# A minibinder against YceD, swap by swap

## The starting design

The starting design is a 75-residue minibinder that lays its strands and loops against YceD, the large ribosomal RNA subunit accumulation protein of Gammaproteobacteria. All structures and binding effects here are computed, not measured.

Target: MSASFPDLLDPKKAVAQRAVFEGEFALRRLPRLSQLLWRAEGEVPVEAVADPSGGLVRYRFEFGSDPDGRATVIGAVEANLPLRCQRCFERYDLAVNTEVSLALVTGLDEANALPPQYEPLMIEDRLMRPADLVEDELILAVPAIPRHPEGECEPPRVRAADASAPVRQQTLAPVEEASRHPFESLAALKTTRDDPESQD

Starting binder: MVELARSERRALALIRLPDGSEYYGLVKASEVEPGEYTAVREGDFAILYDENGNFVARVILPSSSAPVRVSPRRR

This is the structural model for those sequences.
Amino acid sequence: MSASFPDLLDPKKAVAQRAVFEGEFALRRLPRLSQLLWRAEGEVPVEAVADPSGGLVRYRFEFGSDPDGRATVIGAVEANLPLRCQRCFERYDLAVNTEVSLALVTGLDEANALPPQYEPLMIEDRLMRPADLVEDELILAVPAIPRHPEGECEPPRVRAADASAPVRQQTLAPVEEASRHPFESLAALKTTRDDPESQD
Amino acid sequence: MVELARSERRALALIRLPDGSEYYGLVKASEVEPGEYTAVREGDFAILYDENGNFVARVILPSSSAPVRVSPRRR
Repeated sequence: MSASFPDLLDPKKAVAQRAVFEGEFALRRLPRLSQLLWRAEGEVPVEAVADPSGGLVRYRFEFGSDPDGRATVIGAVEANLPLRCQRCFERYDLAVNTEVSLALVTGLDEANALPPQYEPLMIEDRLMRPADLVEDELILAVPAIPRHPEGECEPPRVRAADASAPVRQQTLAPVEEASRHPFESLAALKTTRDDPESQD
Repeated sequence: MVELARSERRALALIRLPDGSEYYGLVKASEVEPGEYTAVREGDFAILYDENGNFVARVILPSSSAPVRVSPRRR
């Protein structure tokens, strides 16, 4: 069955029906994730949001029960996320292919009692937004400090902070705390910070 | 104040603010321990900072759809 997610769904009813949802949609339709994705400079208007070059996500989620009667959702999500590298400040794509086994819970006590193979899906209301299942997986896959794979980029030689000031959406983050890469370069040289090491 | 239910890869976080509001959200399991933090809401995320002002984690909040009535504590 290739039914797409509805806008709102009753997770307990979906579990009872053993409903399966699968399909694909544009990443830009995910509002929380979009805050973390690379954006063209200057803030492209609505047209860019409709542009499929921003990427698609494919998903499959199966609601059901485990042998002990626990309500579960087994999901798989696949996408390439366009991100802004915090080392060179250029776009790169992060491939995501994750699987998750969720169990429905109504609070922390129940979540803490789950067997280790399950992760909690908190249900606070009778209806939920099923697209959040996909979006949550993708957001959790975004690194705190996005960067190209090792060796595939280098820090810029000019003041990158000025160049990137207008577009720092990825700054949810923790950009700075993890950036001790190469460089910090003191010695390396760059501009320096003065360089102490020149052996004066 | 943050309480957690941790699993292998993610944790369900309950964030209680001084004004009495409560939020549930998701965070990577490795990023947060239970405890006191400064929490700042930025859209659909709650950003946690430690007592020294250092970033600790971002907590993923539910989409900005209709709010659930789980939090209204009553007085």

The binder's Ala5, Leu12, Leu14 and Tyr24 gather around target Leu108. Binder Arg10 reaches target Glu119 and Glu137, while binder Phe45 and Ile60 rest against target Ile139 and nearby side chains. Each trial changes the current lead, the best design so far, and is compared with it.

## Trial 1: Y24L + S65T

Q: Does Y24L + S65T hurt or help binding?

A: Neither, in the prediction, so the current lead stays. Binder Tyr24 lies against target Leu108, Met122 and Glu124, whereas the smaller leucine reaches only Met122. The pose shifts, and binder Thr65 hydrogen-bonds to target Arg129, which the serine only grazes. Gains and losses may cancel.

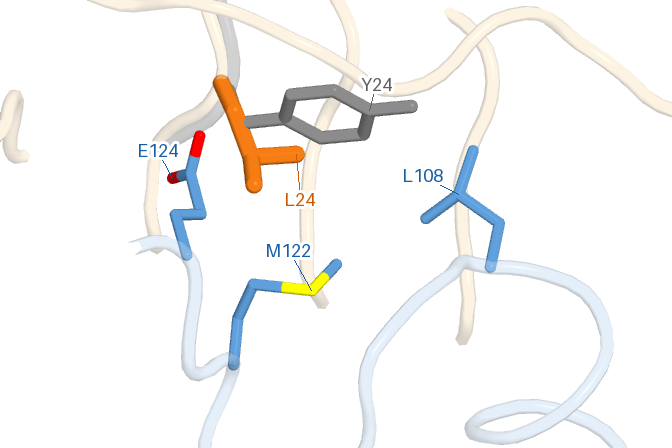
Y24L by target Leu108, Met122 and Glu124, with the old binder overlaid on the new pose (old side chain gray, new orange, target blue). Throughout, dashed lines are the polar contacts of just the one model drawn; only those that persist from model to model count as bonds in the text.

## Trial 2: K28R + F45D

Q: Does K28R + F45D do anything to binding?

A: Yes, it weakens predicted binding and is dropped. No reliable pose emerges. In the current lead, binder Lys28 hydrogen-bonds to the backbone of target Val142, and binder Phe45 covers target Arg32, Leu36 and Ile139. Aspartate plausibly suits that largely greasy patch poorly, though either swap could be responsible.

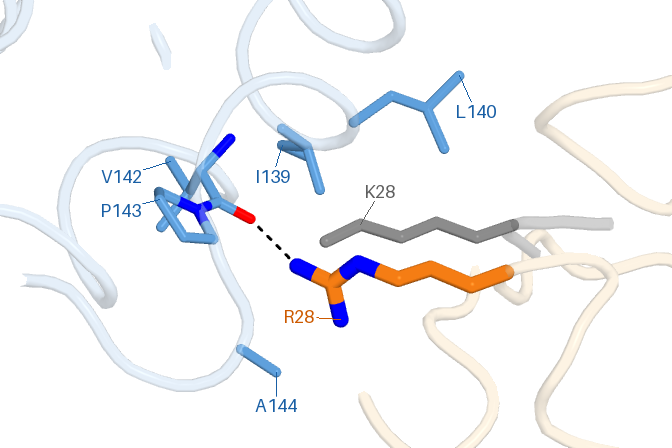
K28R near target Ile139, Leu140 and Val142.

## Trial 3: R10Q

Q: Does R10Q raise binding?

A: It doesn't; predicted binding falls and the swap is discarded. Binder Arg10 forms a salt bridge with target Glu137 and lies along Glu119 and Leu140. With the shorter, neutral glutamine, the binder's placement becomes uncertain, suggesting that this acidic spot favors a long, positive side chain.

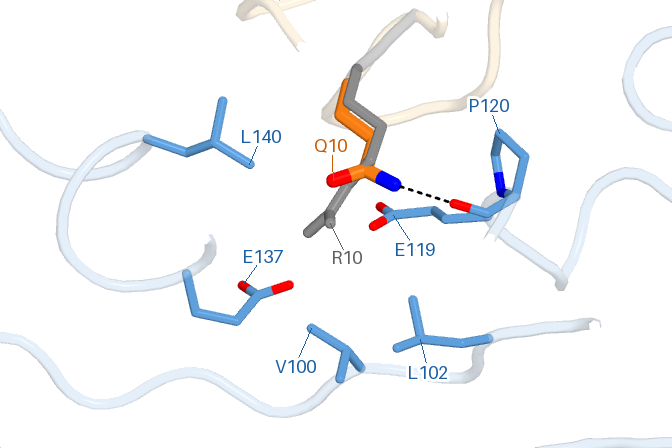
R10Q near target Glu119, Glu137 and Leu140.

## Trial 4: I47E + V68A

Q: Does I47E + V68A damage the interface?

A: No, predicted binding holds, and the current lead stands. Binder position 47 makes no lasting target contact as either residue, and Ala68 gives up only the valine's faint touch on target Asp125. The pose moves, but these side chains seem to contribute little.

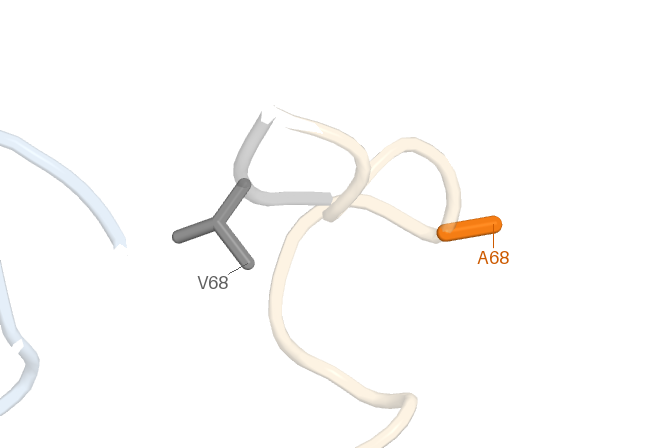
V68A, with the old binder overlaid on the new pose and no target residue close enough to draw.

## Trial 5: L12P + R58F + L61D

Q: Is L12P + R58F + L61D a help or a hindrance?

A: A large predicted hindrance, so it is dropped. No dependable pose remains. Binder Leu12 ordinarily nestles against target Leu108, Pro120 and Met122, and proline, lacking a backbone NH, could disrupt its strand. Binder Arg58, grazing target Leu36, and Leu61, backbone-bonded to target Arg32, also change, so the cause is unresolved.

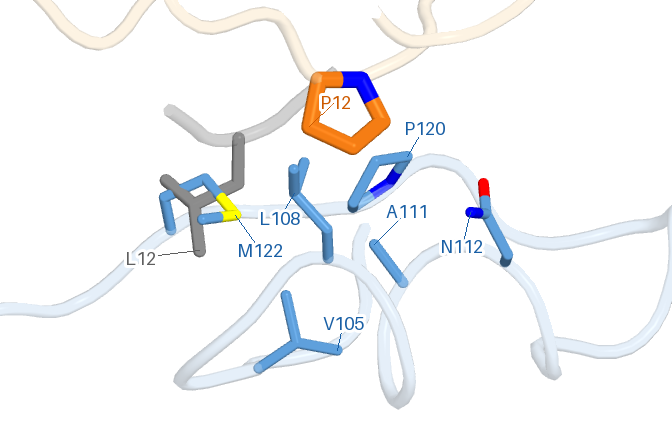
L12P near target Leu108, Pro120 and Met122.

## Trial 6: R9E + D44T + L61F

Q: Does R9E + D44T + L61F affect binding at all?

A: Not really; it is predicted to be neutral and is not kept. In a shifted pose, binder position 9 trades a salt bridge with target Glu119 for a backbone hydrogen bond. Binder Thr44 hydrogen-bonds to target Gln35, as the aspartate does, and Phe61 preserves the backbone bond to target Arg32.

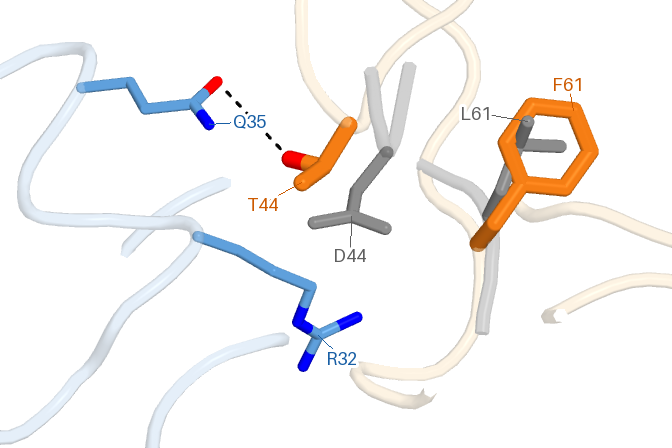
D44T and L61F by target Arg32 and Gln35, with the old binder overlaid on the new pose.

## Trial 7: E8P

Q: Does E8P strengthen binding?

A: It does, by prediction, and this becomes the current lead. Binder Glu8 has no stable target contact, while proline settles against target Pro116. The pose shifts, costing the contact between binder Tyr24 and target Glu124. Proline may stiffen the loop, and removing a negative charge near target Glu119 may also help.

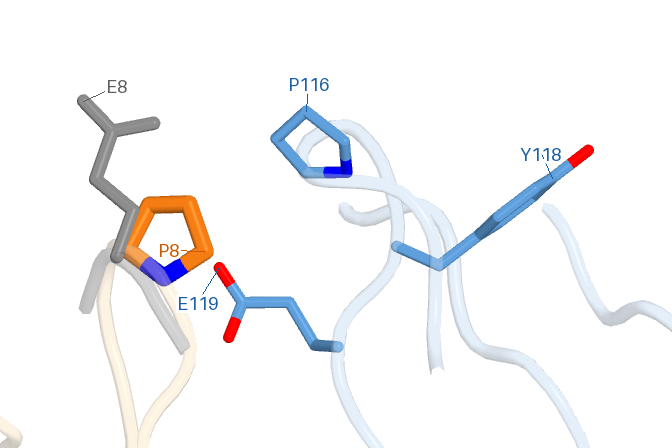
E8P near target Pro116, Tyr118 and Glu119.

## Trial 8: E3D + L61I

Q: Does E3D + L61I harm the interface?

A: Yes, predicted binding suffers, so both swaps are dropped. Binder position 3 still skims target Leu108, and position 61 keeps its backbone bond to target Arg32, so local contacts don't explain it. Elsewhere, binder Pro8 leaves target Pro116 and binder Arg9 loses its backbone bond to target Glu119.

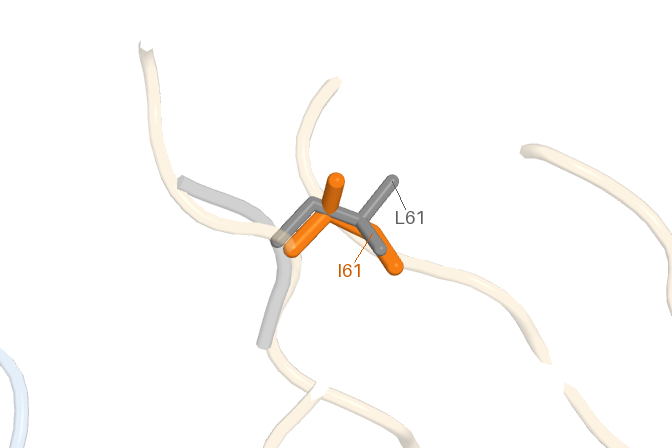
L61I, with no target residue close enough to draw.

## Trial 9: L26V + D44N

Q: Does L26V + D44N help or hurt?

A: It helps predicted binding, and both swaps enter the current lead. Binder Leu26 rests on the charged target Asp136, whereas valine meets the nonpolar Leu140, arguably a better match. Binder Asn44 stays against target Arg32 but loses the hydrogen bond to Gln35. Neither swap is tested alone.

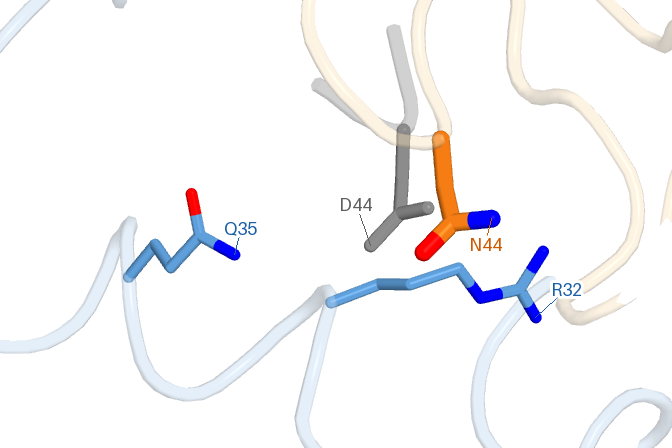
D44N near target Arg32 and Gln35.

## Trial 10: N44D + A46I + S64G

Q: Does N44D + A46I + S64G change binding?

A: Yes, it strengthens predicted binding, and the whole set carries forward. Binder position 44 still leans on target Arg32, now with its complementary charge restored. Binder position 46 stays off the interface, and Gly64 loses the serine's light touch on target Arg129. The contacts leave the gain unexplained.

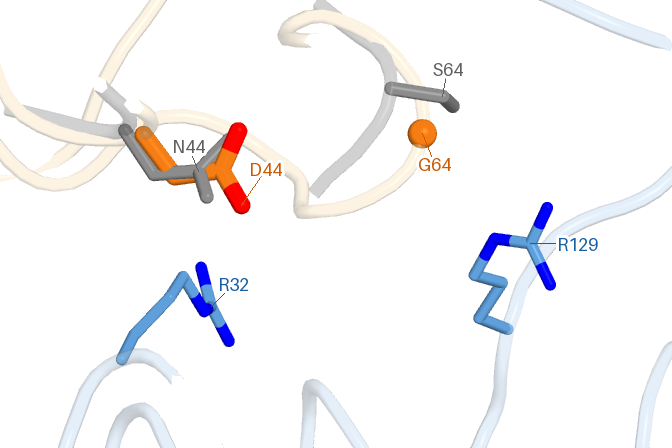
N44D and S64G near target Arg32 and Arg129.

## Trial 11: L12A + F45V + P62M

Q: Does L12A + F45V + P62M raise binding?

A: It doesn't; predicted binding drops sharply and the set is rejected. No trustworthy pose is found. Shrinking binder Leu12 and Phe45 probably leaves gaps over target Leu108 and Ile139, respectively. Replacing binder Pro62, which brushes target Arg32, could also loosen its loop.

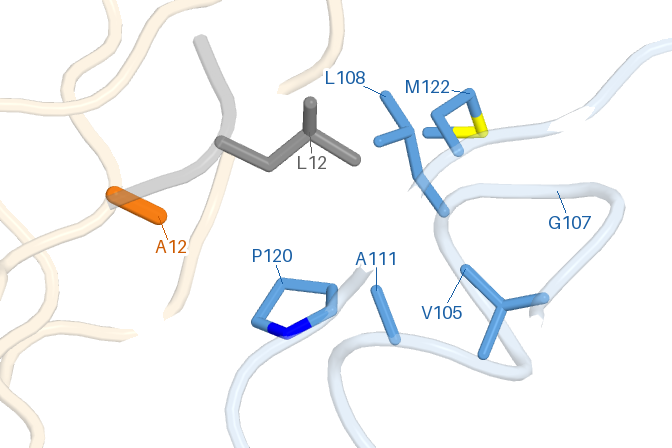
L12A near target Leu108, Pro120 and Met122.

## Trial 12: A5H + V26L + F45Y

Q: Does A5H + V26L + F45Y damage the interface?

A: Yes, binding is expected to suffer, so the current lead stays. In a shifted pose, the bulkier binder His5 keeps target Asn112 but loses Leu108 and Ala111. Binder Leu26 returns from target Leu140 to Asp136. Binder Tyr45 adds a hydrogen bond to the backbone of target Arg32, apparently too little to compensate.

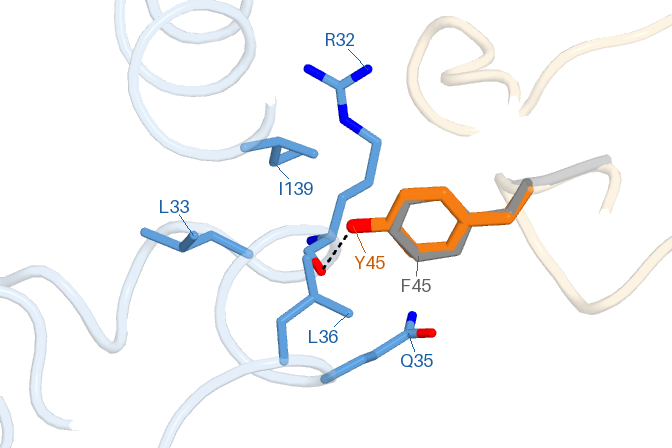
F45Y by target Arg32, Leu36 and Ile139, with the old binder overlaid on the new pose.

## Trial 13: S7G + V26W

Q: Does S7G + V26W hurt or help?

A: Neither, as modelled, and it is not adopted. Binder Trp26 spreads beyond target Leu140 to Ile139 and hydrogen-bonds to Asp136. Binder Gly7 lacks the serine's hydrogen bond to target Glu119, and binder Arg10 loses its salt bridge there. These changes may offset each other.

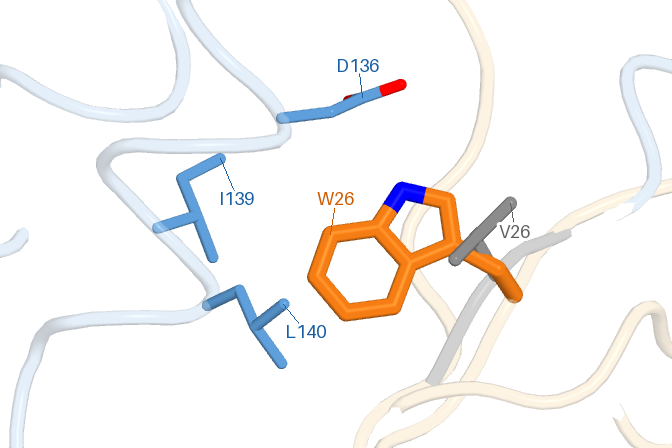
V26W near target Asp136, Ile139 and Leu140.

## Trial 14: L4F + R58M + S63V

Q: Does L4F + R58M + S63V do anything to binding?

A: Yes, computed binding strengthens, giving a new current lead. Binder Val63 gives up the serine's side-chain hydrogen bond to target Asp132, keeps the backbone one, and fits against target Pro31, Arg32 and Arg129. Binder Met58 replaces arginine against target Leu36, while Phe4 stays peripheral. Better nonpolar packing may explain the shared gain.

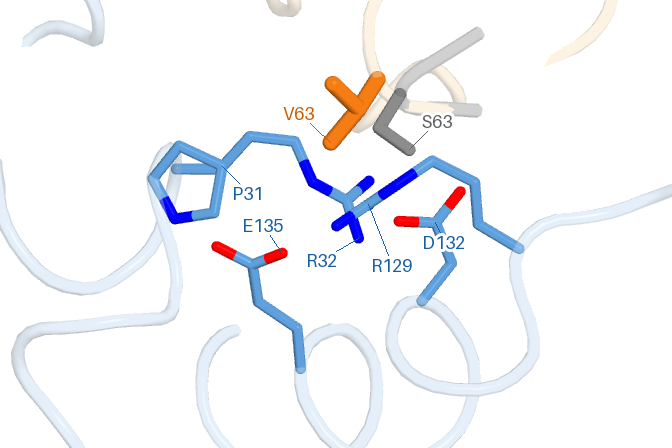
S63V near target Pro31, Arg32, Arg129 and Asp132.

## Trial 15: I47A

Q: Does I47A improve binding?

A: It doesn't; predicted binding is flat, so isoleucine stays. Neither side chain holds a target contact, consistent with the tolerance for glutamate here. Binder Phe55 loses its contact with target Phe183 at no evident cost.

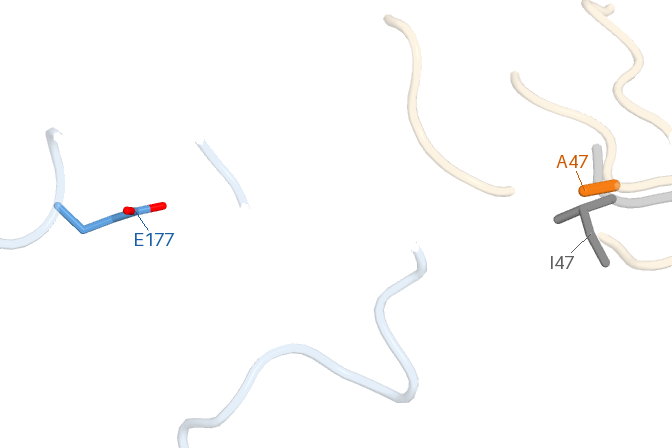
I47A with target Glu177.

## Trial 16: L14P + P62D

Q: Does L14P + P62D harm the interface?

A: Yes, predicted binding suffers greatly, and the pair is dropped. The binder has no credible pose. Proline may distort the strand that holds binder Leu14 against target Leu108, while binder Asp62 puts a negative charge where proline skims target Asp132. Either could contribute.

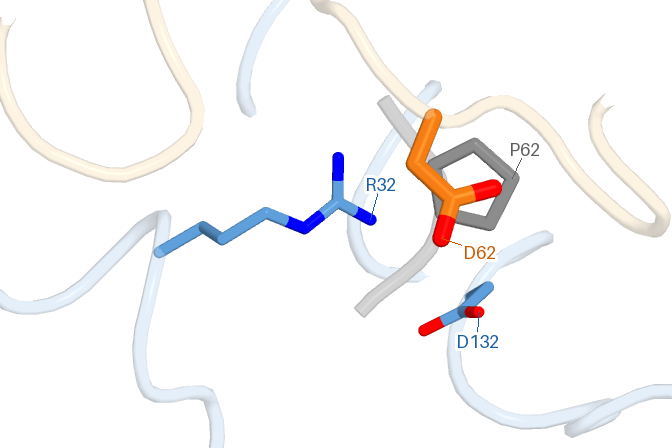
P62D near target Arg32 and Asp132.

## The final design

The best design comes from trial 14. It carries L4F + E8P + L26V + A46I + R58M + S63V + S64G and is predicted to bind far better than the start, with a confidently modelled interface.

Final binder: MVEFARSPRRALALIRLPDGSEYYGVVKASEVEPGEYTAVREGDFIILYDENGNFVAMVILPVGSAPVRVSPRRR

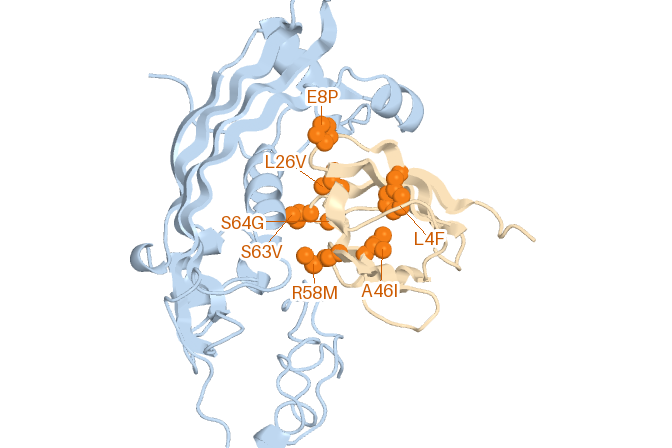
The whole final complex, with the target pale blue, the binder pale orange and side chains that differ from the start as orange spheres.

## What this target wants

The predictions favor nonpolar cover for target Leu108, Pro120 and Met122, supplied by a small binder Ala5 together with Leu12, Leu14 and Tyr24. At target Glu119 and Glu137, they favor binder Arg10, with proline at position 8 in the preceding loop.

Around target Arg32, Leu36 and Ile139, the favored designs offer hydrophobic binder Phe45, Met58, Ile60 and Val63, plus backbone hydrogen bonds from positions 61 and 63 to target Arg32 and Asp132. Binder position 47 appears tolerant.

The predictions argue against replacing binder Arg10 with glutamine. They also caution against prolines in the strand at binder positions 12 and 14, small or charged residues at 45, and replacing Pro62, although that evidence comes only from combined swaps.